The surface this binder covers is mostly helical, with exposed aromatic and aliphatic side chains set among charged ones. It belongs to a DUF1476 domain-containing protein from Rhizobiaceae, and the binder is a helical miniprotein of 80 residues.

Target sequence: MADFRDRKKAMEDQYFQDAERTLKLKSRHDRLLAKWIAGLIGRDDVAGYADEITDARFKGGGDAGVLSKALADLQAAGHSISEQDVAAKMREFTVEAAEQL

Starting binder: NFDIKLLLLIIFAIKEFLENSKSISSYTKKKMFKALAKVKKKIISKKGKNYKDLRKEIKKIIKKFMSPEDRIELALALMQ

At the start, binder helix 1 lies against the target's L23, K24 and F58, while helices 3 and 4 cover the target from E12 to L23. Every structure and outcome here is computed, not measured. Each mutant is built on the best design so far, the baseline, and compared with it.

What does F12Y do on helix 1? It ranks better and becomes the baseline. Tyrosine keeps the ring contact with target F58 and adds a hydrogen bond to target D55, so its hydroxyl probably explains the gain.

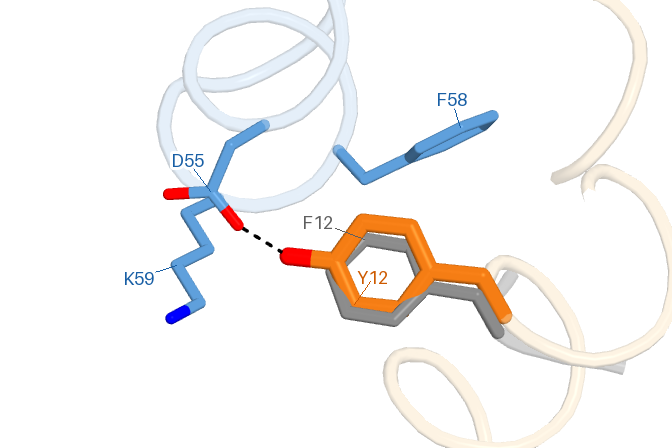
F12Y, with the old side chain in gray, the new one in orange, and target D55, F58 and K59 in blue. In every panel, a dashed line is a polar contact in that particular model; the description keeps to bonds found in a majority of the models.

How does L9F/Y51R/R55A/L78D fare? Predicted affinity is lower. F9 touches more of the target than leucine did, but binder positions 51 and 55 lose their hydrogen bond and salt bridge to target E20. D78 also puts a charge against the target's hydrophobic L23. Either change could outweigh the added contact.

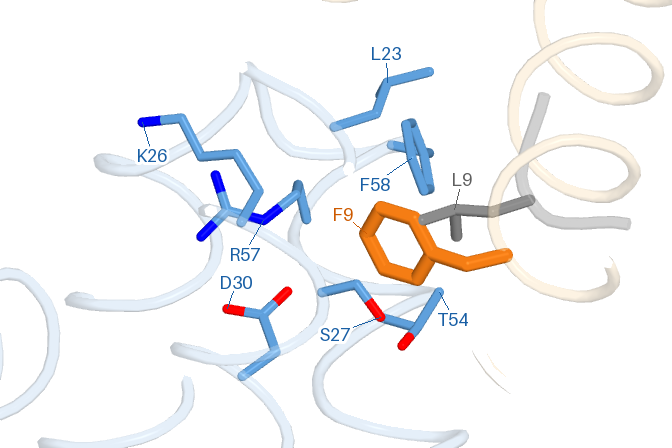
L9F among target L23, K26, S27, T54 and F58.

What about L9V/A13V, both on helix 1? This mutant ranks far worse. The original residues both touch target F58, but the mutant cannot be placed reliably, leaving no new contacts to inspect. Valine branches close to the backbone and may suit this helix poorly.

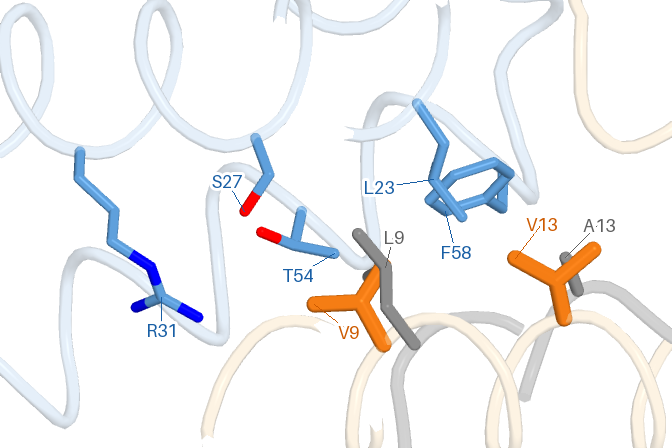
L9V/A13V near target L23, T54 and F58.

Does M79R on helix 4 change anything? By the model, it is less likely to bind. Methionine rests against target D18, A19 and T22. Arginine keeps the latter two but loses D18 instead of forming a salt bridge, suggesting that an uncharged chain fits better here.

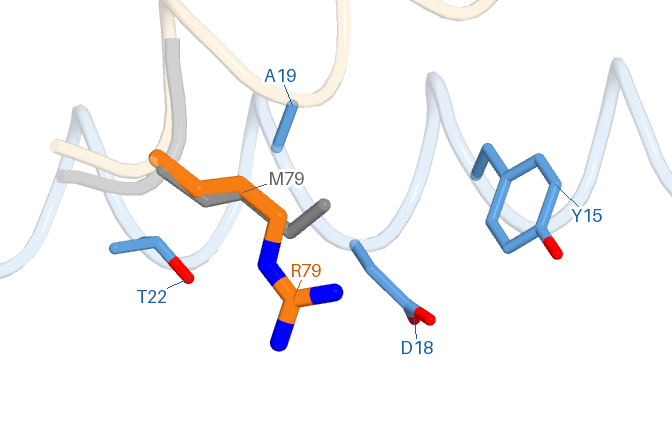
M79R beside target Y15, D18, A19 and T22.

What happens with K59L on helix 3? The ranking is about the same, and K59 stays. Leucine gives up lysine's salt bridge to target D13 and its contact with target F16, so those interactions seem to contribute little on balance.

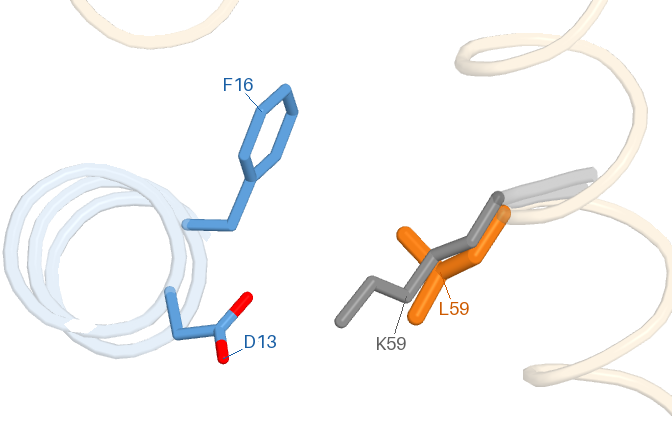
K59L with target D13 and F16.

Where does R55K/Q80G land? It ranks worse. K55 keeps the salt bridge to target E20 but lacks arginine's contact with target F16, while glycine removes the faint contacts of the binder's last residue. Arginine may offer useful shape as well as charge, though the two swaps cannot be separated.

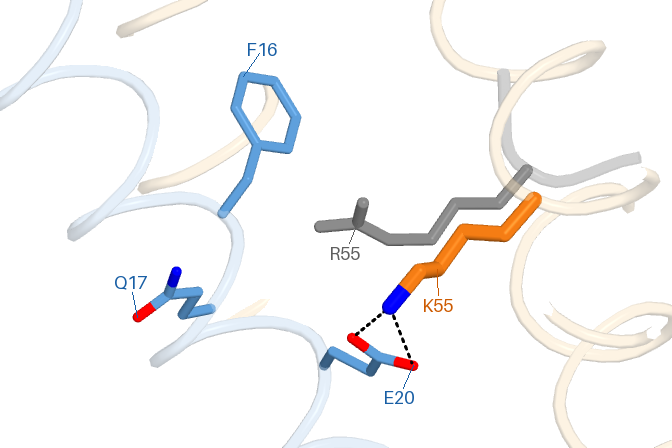
R55K facing target F16, Q17 and E20.

And L6M/Y51E/R55K/P68N? The model finds it far less likely to bind and gives no dependable arrangement of the complex. In the baseline, L6 touches target L23 and K24, while Y51 and R55 engage target E20. A glutamate at 51 could repel E20, but that is only one candidate explanation.

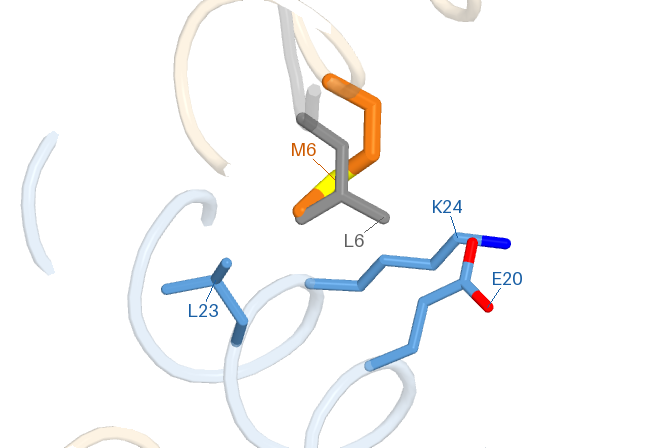
L6M next to target E20, L23 and K24.

What comes of Y12A? Predicted affinity falls, so tyrosine stays. Alanine still touches target F58 but cannot hydrogen-bond to target D55. Together with F12Y, this suggests that position 12 benefits from both reach and a polar tip.

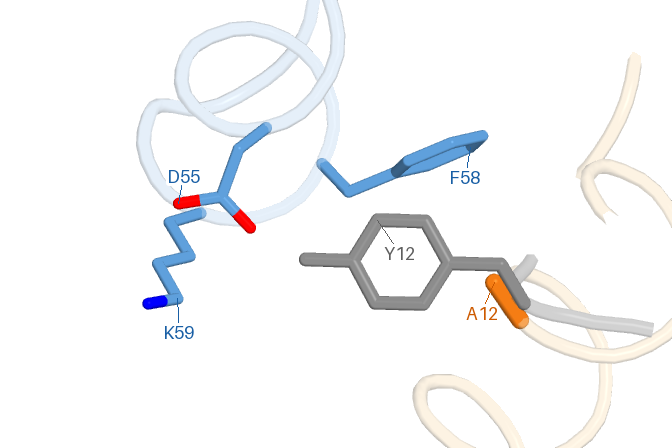
Y12A with target D55, F58 and K59.

Does L78I on helix 4 matter? It ranks better and is carried forward. Both isomers touch target A19 and L23, so the contacts do not explain the improvement. A subtle difference in fit is possible.

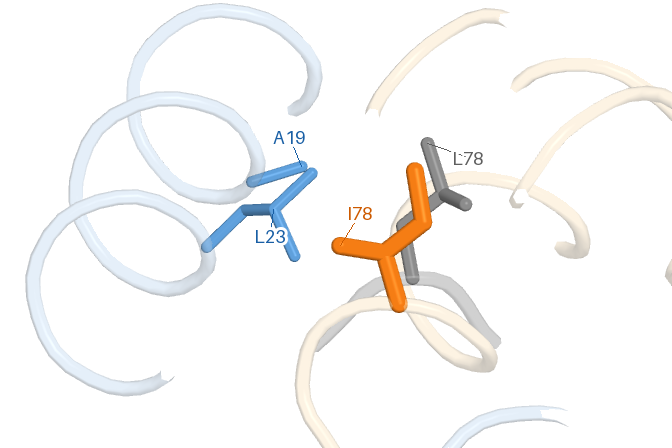
L78I against target A19 and L23.

How about A75F, a turn away? Predicted affinity is higher, and F75 joins the baseline. Alanine reaches only target Y15, whereas phenylalanine spans Y15, F16 and A19. The ring likely buries more of this hydrophobic patch, even though binder I62 loses touch with F16.

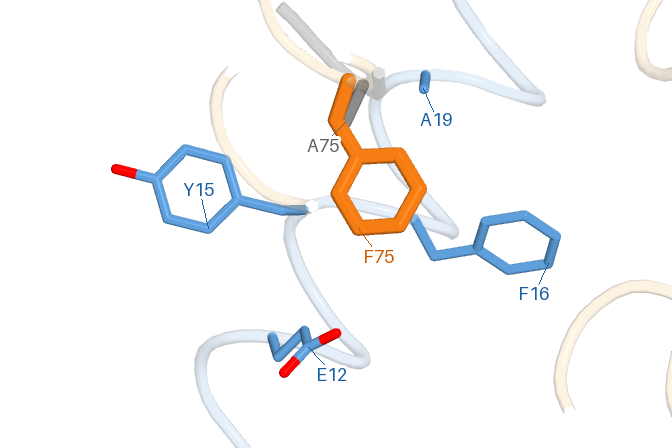
A75F among target E12, Y15, F16 and A19.

What does P68Y bring to helix 4? Predicted affinity is essentially unchanged, and proline stays. Tyrosine reaches target K8 and E12 where proline had no lasting contact, but binder Q80 loses a backbone hydrogen bond to target D63. The changes may offset each other.

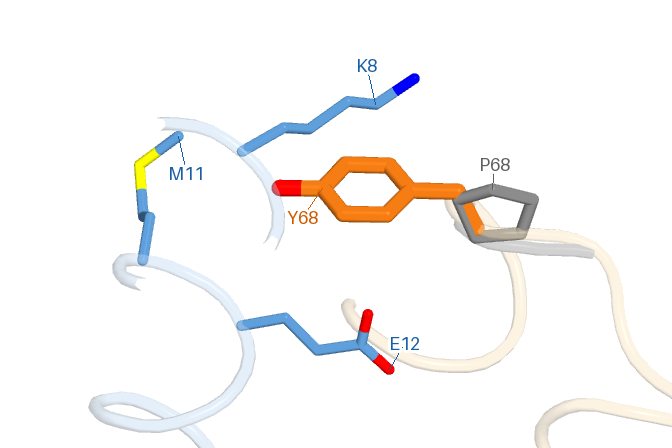
P68Y near target K8, M11 and E12.

How does L9I/A13G/R71Y/Q80L compare? It ranks worse. I9 keeps leucine's partners, but G13 only grazes target F58, and Y71 replaces a salt bridge to target E12 with a hydrogen bond to its backbone. Residue 80 shifts its backbone hydrogen bond from target D63 to K26. The looser fit at 13 and the lost charge at 71 are both plausible costs.

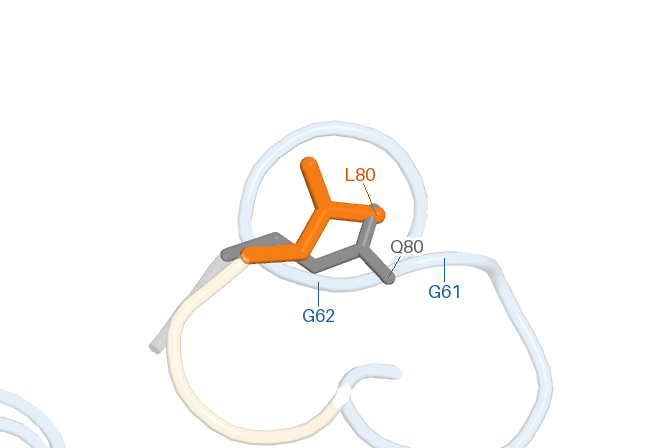
Q80L beside target G61 and G62.

What does A13V do alone? Predicted affinity is far lower. Valine keeps target F58 and adds L23, but binder E16 loses its contacts with target F58 and K59. The extra bulk probably disturbs how helix 1 sits, which could also account for the L9V/A13V result.

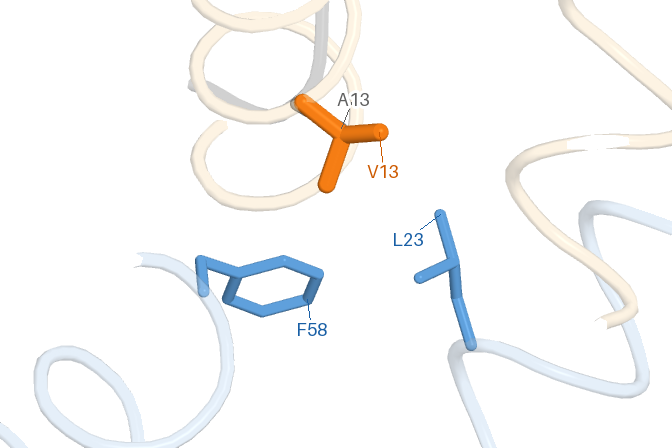
A13V with target L23 and F58.

What if helix 1 takes K5F/L9M/Y12K/E16K? The model rates this mutant more likely to bind, and all four swaps enter the baseline. Where K5 had no stable partner, F5 lies against target S27, R31, A50 and T54. M9 retains target L23 and F58 and extends to K26, S27 and T54.

K12 still touches target F58, but trades tyrosine's hydrogen bond for salt bridges to target D51 and D55, plus hydrogen bonds to T54 and the D51 backbone. K16 lets go of target K59 and hydrogen-bonds to the F58 backbone. Broader coverage and matched charges may both help, though no single swap can take the credit.

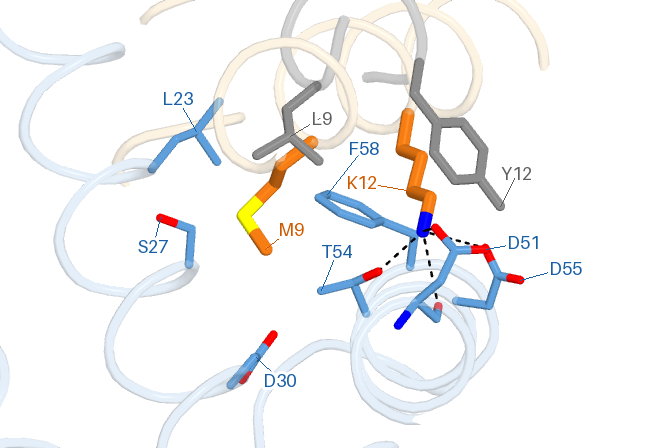
L9M/Y12K with target L23, S27, D51, T54, D55 and F58.

What is the effect of F2E/P68Y? The pair ranks better and is kept. F2 lay against the target's positively charged K24, R28 and R31, and glutamate now forms a salt bridge with R28. Y68 contacts target K8 and E12 and hydrogen-bonds to the K8 backbone. Since P68Y alone made little difference, F2E is the likelier contributor, although that comparison used an earlier baseline.

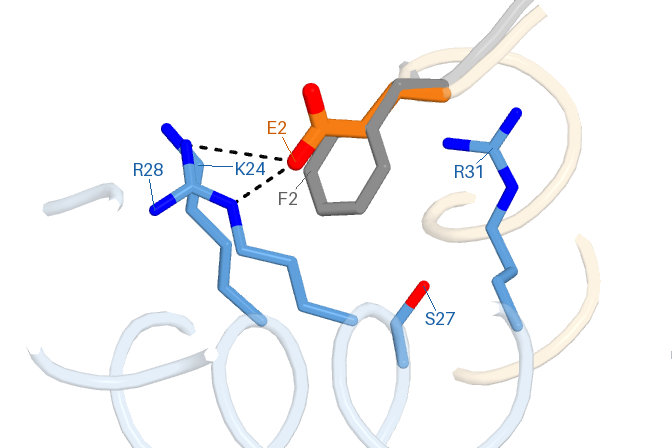
F2E facing target K24, S27, R28 and R31.

Where does F5M/M9F/K16R/R71L stand? It ranks far worse. Of the target residues F5 covered, M5 keeps only R31, and L71 loses the salt bridge to target E12 while gaining contact with F16. F9 has the same partners as methionine, and R16 adds contact with target K59. That points tentatively to positions 5 and 71.

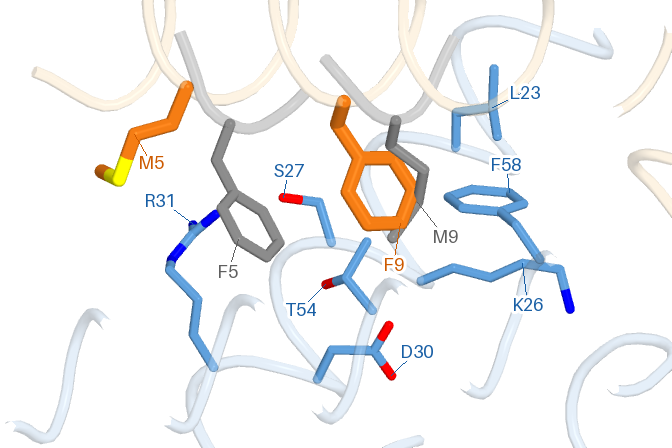
F5M/M9F among target L23, K26, S27, R31, T54 and F58.

Does F33Y on helix 2 make a difference? The ranking hardly moves, and F33 stays. Neither side chain makes lasting contact with the target, so the added hydroxyl presumably has nothing to offer the interface.

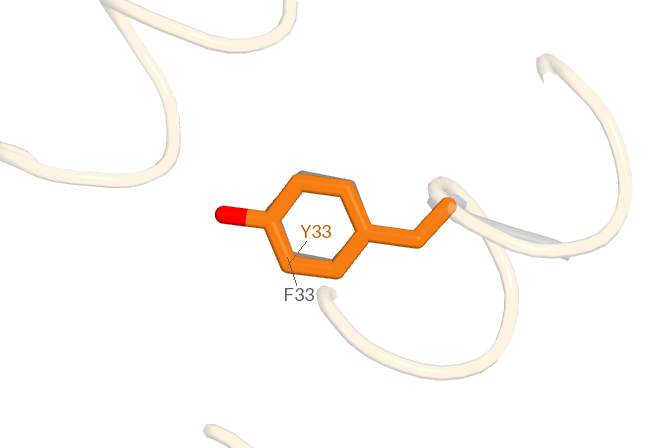
F33Y, with no target residue close enough to be drawn.

The best design overall is the baseline reached with F2E/P68Y, which differs from the start by F2E/K5F/L9M/F12K/E16K/P68Y/A75F/L78I. It ranks far better than the starting binder, and its interface is predicted with confidence.

Final binder: NEDIFLLLMIIKAIKKFLENSKSISSYTKKKMFKALAKVKKKIISKKGKNYKDLRKEIKKIIKKFMSYEDRIELFLAIMQ

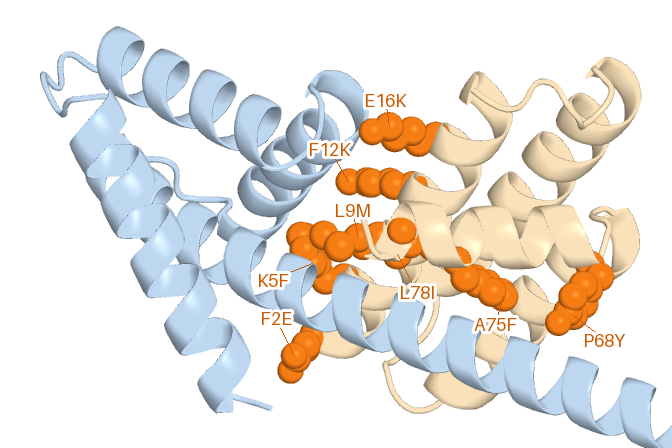
The whole final complex, with the target in pale blue, the binder in pale orange and the side chains that differ from the start as orange spheres.

So what does this target want from a binder? Along helix 1, the predictions favor hydrophobic coverage of the surface around target L23, T54 and F58, supplied by an aromatic F5, a flexible M9, and L6 and I10. Alanine is the preferred fit at 13. Position 12 does best with a long side chain whose tip can engage target D55, and an acidic residue at 2 appears to suit target R28. The choices of E2, F5, M9, K12 and K16 come from combined swaps, so their individual value is less certain.

On helix 4, single swaps support phenylalanine at 75, isoleucine at 78 and methionine over arginine at 79, together covering target Y15, F16, A19 and L23. Around that patch, the favored designs keep binder Y51 and R55 paired with target E20, and binder R71 with target E12.

The predictions argue most clearly against valine at 13, and also against alanine at 12. Mutants that remove the partners of target E12 or E20, or put a charge at binder position 78, fare worse too, though always alongside other swaps. Extra contact alone is a poor guide: the model favors added bulk at 75 and strongly disfavors it at 13.